# Shaping a minibinder for a tapeworm fibronectin type-III domain

The target was a fibronectin type-III domain-containing protein from the tapeworm Hydatigena taeniaeformis, possibly just one domain of it. Its site spanned several β-strands and nearby loops, mixing hydrophobic side chains with polar and charged ones.

Target sequence: MAKADDFESYFSITPLNGGQIEVYWKPEHLTGHNVKEVKVVAVPQSRQGSIKIVFEEVSSGTIILQQLLPDTPYKVSVKGLRDDEEVFSFEQQVQTLPSIFMHDFGNNSAVAA

Starting minibinder, 72 residues long: NNSDSSFSEDEKDEILLRKMRPKPVADLAEQLVKDEGIEKSSEGNEYEITFEQLKDYVRRKGKFKKIKKELQ

In silico complex, binder last:
């Protein structure tokens, strides 16, 4: 039986580019603890931009936070839920990549200022 | 009611929100979604909350007095 502080080790939280952060987990690590849903809340520490809240069934194995600000530290809170009940919660700080990583190969993006 | 500050009440509320740690901010945003029934995005599992929306929510629920005490 894992201690509550080990839940964080089941997750990989990675900036993908200037606008996205991926929260990844293996469903089988969580279903054994009766986790059915994962909810992620991202708060920009600069207080510019918006707070993002995304949830998915545990079987999905991933949540991608989208339309984030580039080069911005976010506090990413991850919760595992069983129906209405929180099983665990933790948070990490993750900084999005600079705007040059926004996958703008067509020169069609707004200029990041 | 000694108002030595040159800030308006709205500006004072904004300053308090900026001083909060991110976790309590996340908790308030989740409360807002739960209480207000904000519609999900077109994909159905994502919410976006601006800080202006959060400020208005906290003001409507009268929570700034509690926040002010906690930041003292």
């Amino acid at each position: 039986m894992a201690k509550a502080d080990d839940f964080e080790s089941y997750f990989s939280i990675t900036p993908l580019n200037g606008g996205q952060i991926e929260v990844y987990w293996k469903p089988e690590h969580l279903t054994g603890h009766n986790v059915k849903e994962v909810k992620v809340v991202a708060v920009p520490q600069s207080r510019q931009g918006s707070i993002k809240i995304v949830f998915e069934e545990v079987s999905s194995g991933t949540i991608i936070l989208q339309q984030l600000l580039p080069d911005t530290p976010y506090k990413v809170s991850v919760k595992g839920l069983r129906d209405d009940e929180e099983v665990f919660s933790f948070e990490q700080q993750v900084q999005t990549l600079p705007s040059i990583f926004m996958h703008d190969f067509g020169n069609n993006s707004a200029v990041a200022a | 009611n000694n108002s030595d500050s040159s800030f308006s009440e709205d500006e004072k509320d904004e300053i308090l929100l900026r001083k909060m740690r991110p976790k309590p901010v996340a908790d308030l945003a989740e409360q807002l979604v739960k209480d207000e029934g904000i519609e999900k995005s077109s994909e159905g599992n994502e919410y976006e909350i601006t800080f202006e929306q959060l400020k208005d929510y906290v003001r409507r629920k009268g929570k700034f007095k509690k926040i002010k005490k906690e930041l003292q």

All structures and binding outcomes here were computational estimates, and none was measured.

In the starting model, a binder strand paired with the target's backbone along Ile51, Ile53 and Phe55. The binder's second helix lay across target Val41 and Val43, and its first helix reached target Arg47. Each step applied several changes to the parent, the best design up to then, so no change was tested alone.

## The second helix and the paired strand

Step 1, p.Pro22Ser + p.Lys40Pro + p.Ile49Val, was predicted to bind better and became the parent. In the second helix, Ser22 kept proline's contact with target Lys75 but left Gln45. Loop residue Pro40 gave up a faint touch on target Phe55, and Val49 preserved the strand's backbone hydrogen bond to target Ile51. These contacts did not explain the gain.

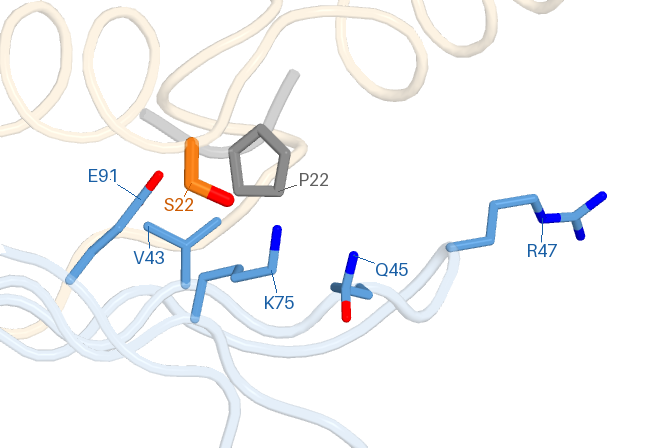
The p.Pro22Ser change near target Gln45 and Lys75, with the old side chain gray, the new one orange and target residues blue. These views use one predicted model apiece and draw its polar contacts as dashes; the text counts only contacts that most of the models share.

Step 2, p.Gly44Phe + p.Tyr47Leu + p.Val49Ser, was predicted to bind far worse, and the binder could not be placed reliably. In the parent, Gly44 had grazed target Phe55 and Tyr47 had rested against it, while the backbones of Tyr47 and Val49 bonded to target Ile53 and Ile51. Losing an aromatic ring and a strand-favoring valine may have undermined that pairing.

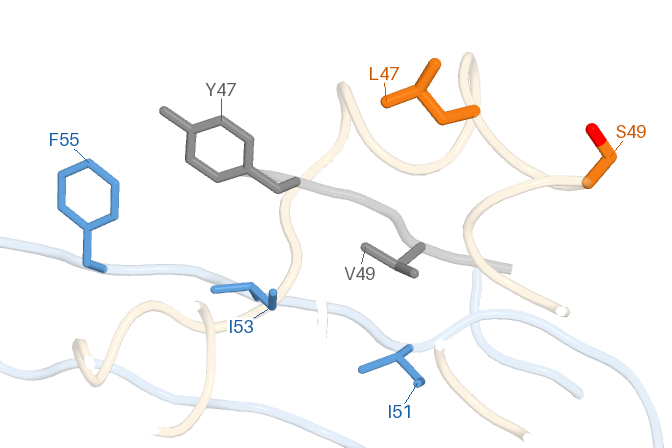
The p.Tyr47Leu + p.Val49Ser changes laid onto the parent's pose, beside target Ile51, Ile53 and Phe55.

## The helices and the target's arginine loop

With p.Arg18Gln + p.Leu54Asp, step 3 was also predicted to bind far worse, again without a dependable pose. Binder Arg18 had leaned on target Arg47 despite their shared charge, and Leu54 in the third helix had only brushed target Ile51. A charge in place of that leucine may have disturbed the binder's own packing.

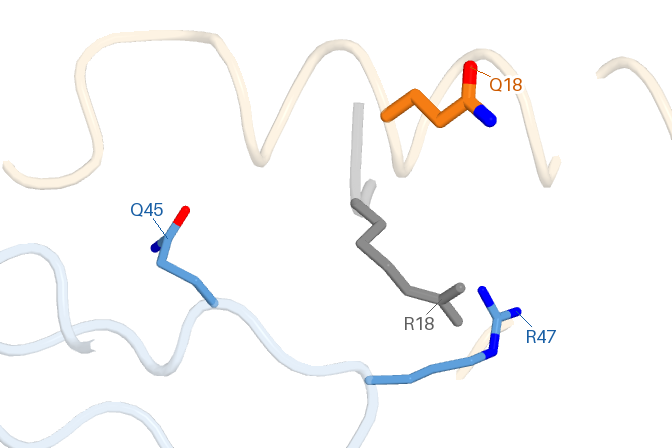
The p.Arg18Gln change beside target Gln45 and Arg47.

Step 4 brought p.Arg18Phe + p.Val25Ala + p.Val49Leu, and predicted binding was worse. Phe18 lay against target Gln45 instead of Arg47, which formed a salt bridge with binder Glu14. Leu49 kept the backbone bond, but Ala25 fell short of target Val43 and binder Ala29 left target Ile51. Thinner hydrophobic packing was a plausible cost.

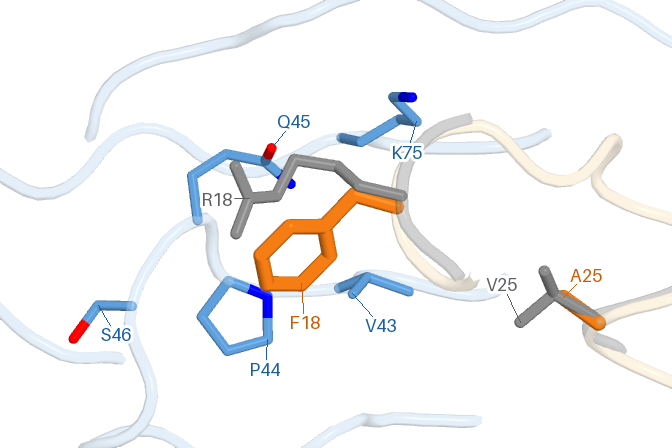
The p.Arg18Phe + p.Val25Ala changes near target Val43 and Gln45, with the old binder laid onto the new pose.

## Around the target's strand edge

The step 5 design, p.Ser22Tyr + p.Glu30Trp + p.Asn45Ile, was predicted to bind worse. Tyr22 lost target Lys75, and Trp30 traded salt bridges with target Lys39 and Lys79 for packing against Lys39, Ile53 and Phe55. In the binder's loop, Ile45 stayed paired with target Phe55 but lacked asparagine's side-chain hydrogen bonds to Phe55 and Glu56. Added bulk apparently could not replace the polar contacts.

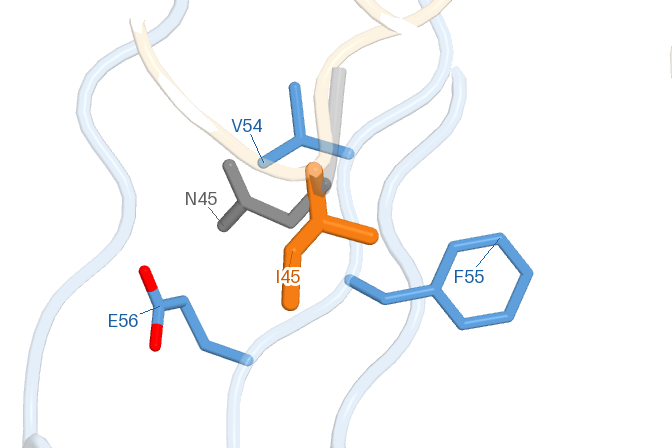
The p.Asn45Ile change beside target Val54, Phe55 and Glu56.

Step 6, p.Tyr47Trp + p.Phe51Trp, was predicted to bind about as well as the parent, which stayed in place. Trp47 covered target Ile53 as well as Phe55. In the third helix, Trp51 retained target Pro44 and Ile51, reached Val43 and hydrogen-bonded to the Gly49 backbone. Larger rings seemed to fit here without a net benefit.

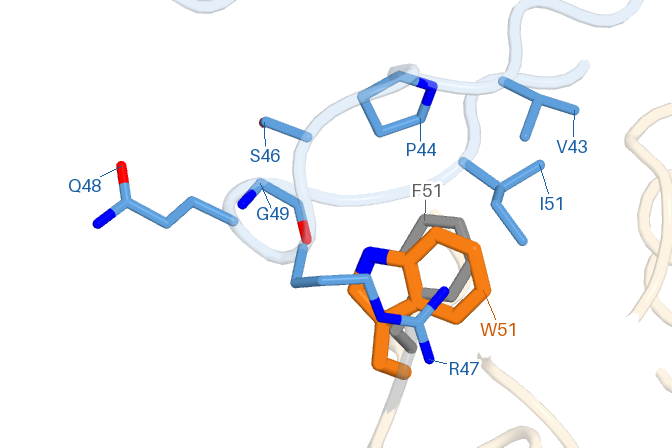
The p.Phe51Trp change among target Val43, Pro44, Gly49 and Ile51.

After p.Ser22Lys + p.Glu48Gln + p.Val49Phe in step 7, the design was predicted to bind worse. Phe49 added packing against target Ile51 and Ile53. However, Gln48 reduced the salt bridge with target Lys52 to a hydrogen bond and stopped bonding to Ser50. Binder Lys22 also lost touch with target Lys75, and these losses may have outweighed the new packing.

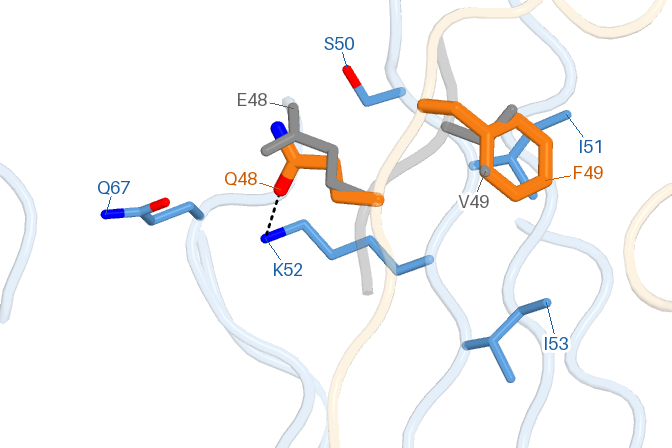
The p.Glu48Gln + p.Val49Phe changes along target Ser50, Ile51, Lys52 and Ile53.

Step 8 paired p.Arg18His + p.Glu48Tyr and was likewise predicted to bind worse. His18 still met target Arg47. Tyr48 lay against target Lys52 and hydrogen-bonded to Gln67, but gave up the Lys52 salt bridge and the Ser50 contact. This again suggested that a carboxylate suited the spot.

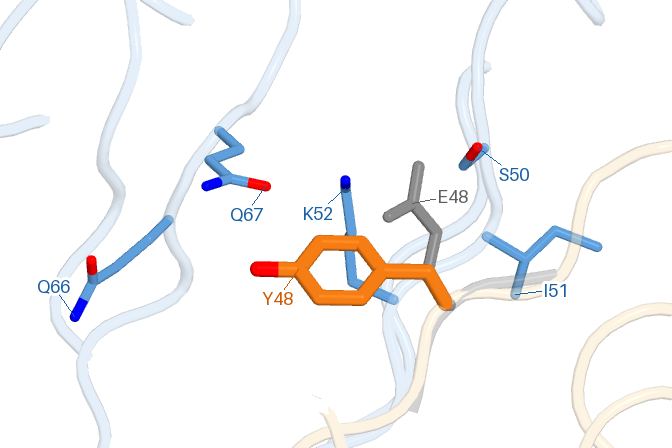
The p.Glu48Tyr change near target Ser50, Lys52 and Gln67.

## The target's lysines and hydrophobic face

In step 9, p.Ser22His + p.Glu30Gln + p.Glu52His made predicted binding worse. His22 lost target Lys75, while binder position 52 had no lasting contact before or after. Gln30 hydrogen-bonded to target Lys39, but the salt bridges and the packing against Val41 were gone. Since glutamine is close to glutamate in size, the missing charge probably contributed.

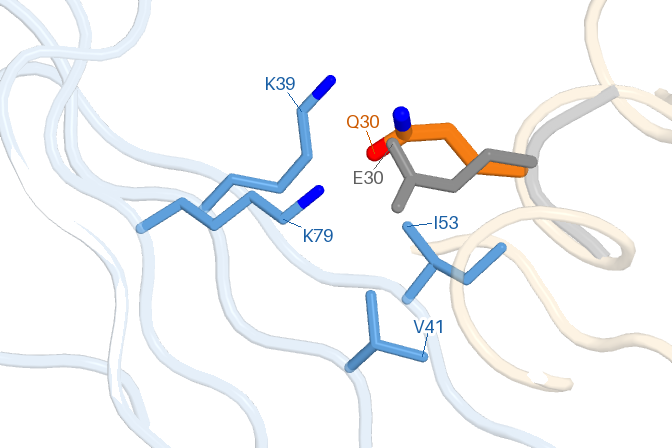
The p.Glu30Gln change near target Lys39, Val41 and Lys79.

Step 10, p.Lys23Phe + p.Glu48Asp, was predicted to bind worse. Phe23 removed a positive charge near target Lys79, along with a hydrogen bond to Ser89. Asp48 kept the salt bridge to target Lys52 but no longer reached Ser50, hinting that glutamate's length mattered alongside its charge.

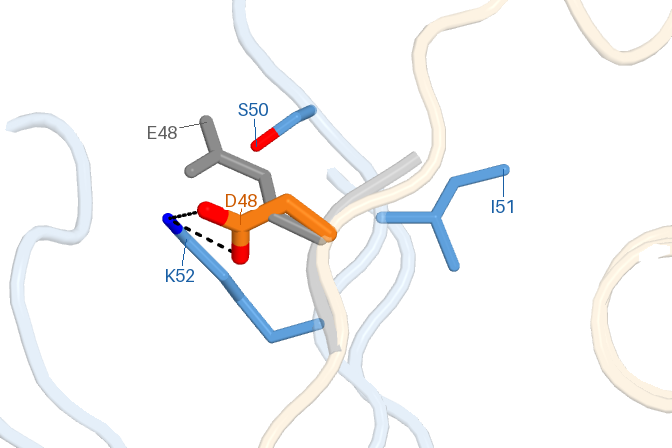
The p.Glu48Asp change beside target Ser50 and Lys52.

For step 11, p.Arg18Trp + p.Ala26Phe + p.Ala29Asp, predicted binding was far worse and the binder shifted. Trp18 spread across target Gln45, Ser46 and Arg47. The second helix's alanines had sat against target Val41 and Ile51, whereas their replacements met Ser77 and Ile53, respectively. A large ring and a charge probably fitted poorly against this close, hydrophobic face.

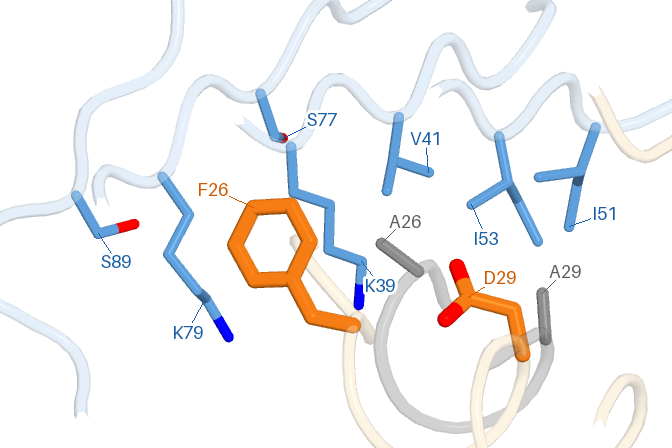
The p.Ala26Phe + p.Ala29Asp changes near target Val41, Ile51, Ile53 and Ser77.

Step 12 combined p.Ala26Leu + p.Ala29Val + p.Glu30Asn, and it too was predicted to bind far worse. Leu26 met target Val43 in place of Val41, and Val29 touched target Ile53 as well as Ile51. Asn30 retained only a hydrogen bond to target Lys39. Crowding under the helix may have compounded the loss of its salt bridges.

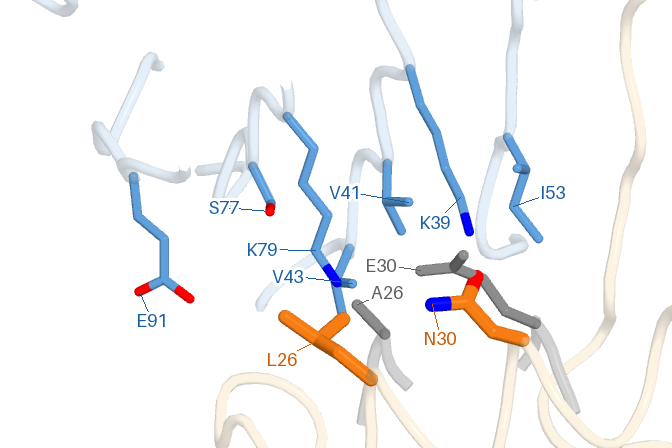
The p.Ala26Leu + p.Glu30Asn changes near target Lys39, Val41, Val43 and Lys79.

With p.Asp27Leu + p.Glu30Arg, step 13 was predicted to bind far worse. Leu27 gave up the second helix's aspartate salt bridge to target Lys79, and Arg30 put a positive charge beside target Lys39 and Lys79. Turning attraction into repulsion was the likely problem.

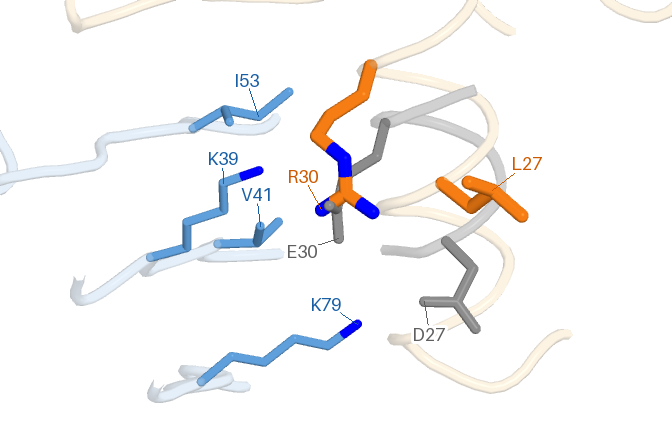
The p.Asp27Leu + p.Glu30Arg changes beside target Lys39 and Lys79.

Step 14, p.Asp27Tyr + p.Glu48Thr + p.Val49Trp, was predicted to bind far worse and yielded no trustworthy placement. It removed the acids that had paired with target Lys79 and Lys52, and put a bulky ring where the strand bonded to target Ile51. Lost attraction, crowding or both could have been responsible.

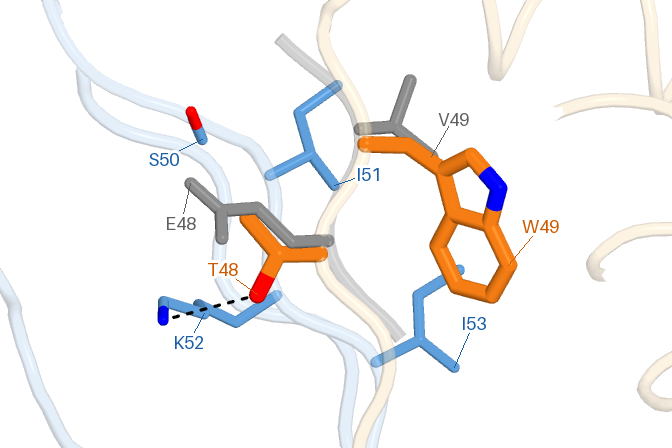
The p.Glu48Thr + p.Val49Trp changes with target Ser50, Ile51, Lys52 and Ile53.

## The rim and the binder's outer surface

The step 15 design, p.Arg18Glu + p.Lys23Asn + p.Thr50Asn, was predicted to bind worse. Despite its opposite charge, Glu18 made no lasting contact with target Arg47. Asn23 lost the bond to target Ser89, and loop residue Asn50 merely skimmed target Gly49 and Ser50, much as threonine had skimmed Ser50. Relieving like-charge pairs apparently did not repay the lost contacts.

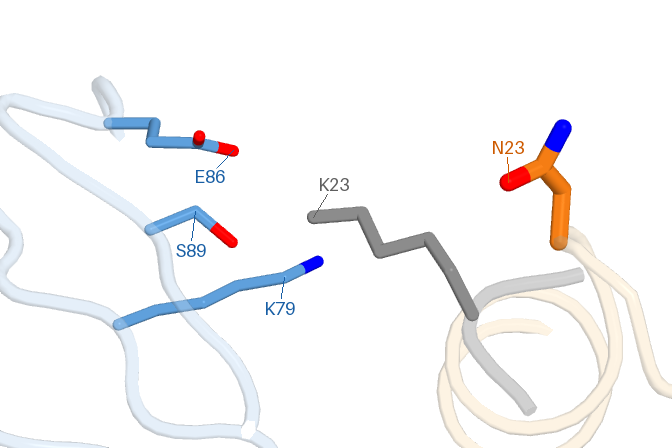
The p.Lys23Asn change near target Lys79, Glu86 and Ser89.

Step 16, p.Asn2Leu + p.Lys68Glu, was predicted to bind better and was carried forward. Neither position, in the N-terminal loop and fourth helix respectively, held a target contact before or after. Elsewhere, binder Met20 gained a backbone hydrogen bond to target Arg47, and binder Lys23 lost its bond to target Ser89. Any benefit seemed indirect, perhaps from a more negative binder facing a lysine-rich site.

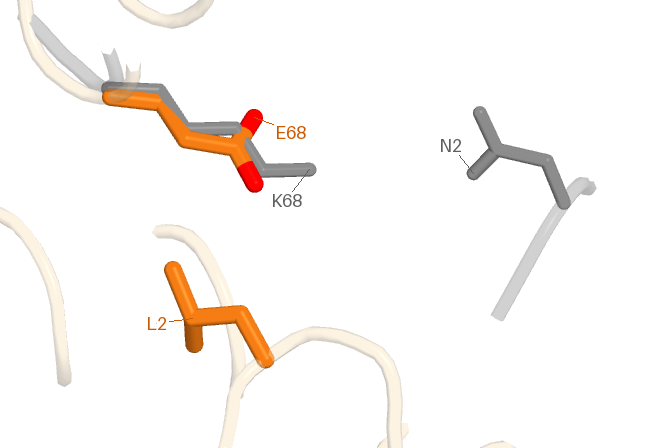
The p.Asn2Leu + p.Lys68Glu changes, with the old binder laid onto the new pose and no target residue close enough to draw.

On that new parent, step 17 added p.Ser5Glu + p.Arg21Ser + p.Leu32Phe, which were predicted to improve binding and were kept. Loop residue Ser21 dropped arginine's slight contact with target Arg47, while binder positions 5 and 32 remained uninvolved. Binder Arg18 gained a hydrogen bond to the backbone of target Arg47, although the Met20 bond and Phe51 packing to that arginine disappeared. So did a salt bridge from binder Glu46 to target Lys52. Reduced repulsion may have helped, but the contacts left the cause open.

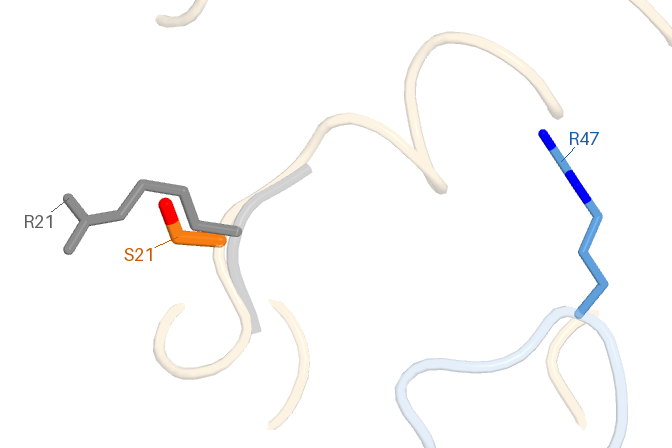
The p.Arg21Ser change near target Arg47.

## The whole interface

The best design combined the changes from steps 1, 16 and 17. It was predicted to bind far better than the start, with a confidently modelled interface.

Final sequence: NLSDESFSEDEKDEILLRKMSSKPVADLAEQFVKDEGIEPSSEGNEYEVTFEQLKDYVRRKGKFKKIEKELQ

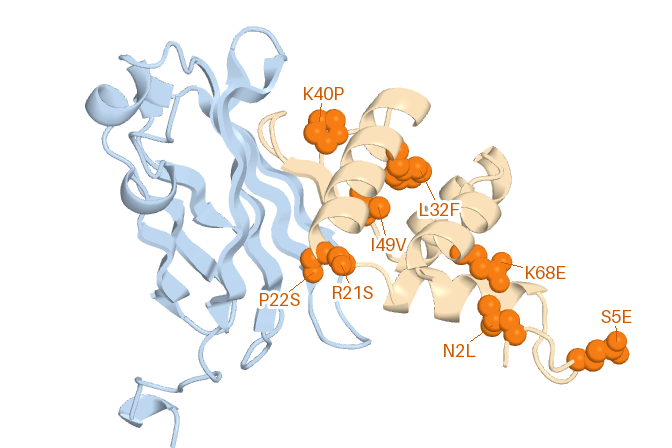
The final complex, with the target pale blue, the binder pale orange and side chains that differ from the start as orange spheres.

The predictions favored a binder that paired with the target's strand through the backbones of Asn45, Tyr47 and Val49, with Asn45 adding side-chain hydrogen bonds. Aromatic rings suited binder position 47, over target Ile53 and Phe55, and position 51, against target Pro44 and Ile51. The second helix did best with compact Ser22, Val25, Ala26 and Ala29 over target Val41, Val43 and Ile51.

They also favored acids facing the lysines: binder Asp27 for target Lys79, Glu30 for target Lys39 and Lys79, and Glu48 for target Lys52 and Ser50. Every design that replaced binder Arg18 was predicted to bind worse, although shedding positive charge at binder positions 21 and 68 accompanied gains. With the caveat that changes always came in groups, the predictions argued against removing or reversing those acids, adding bulk at binder positions 22, 26, 29 or 49, and putting aspartate at 29 or 54.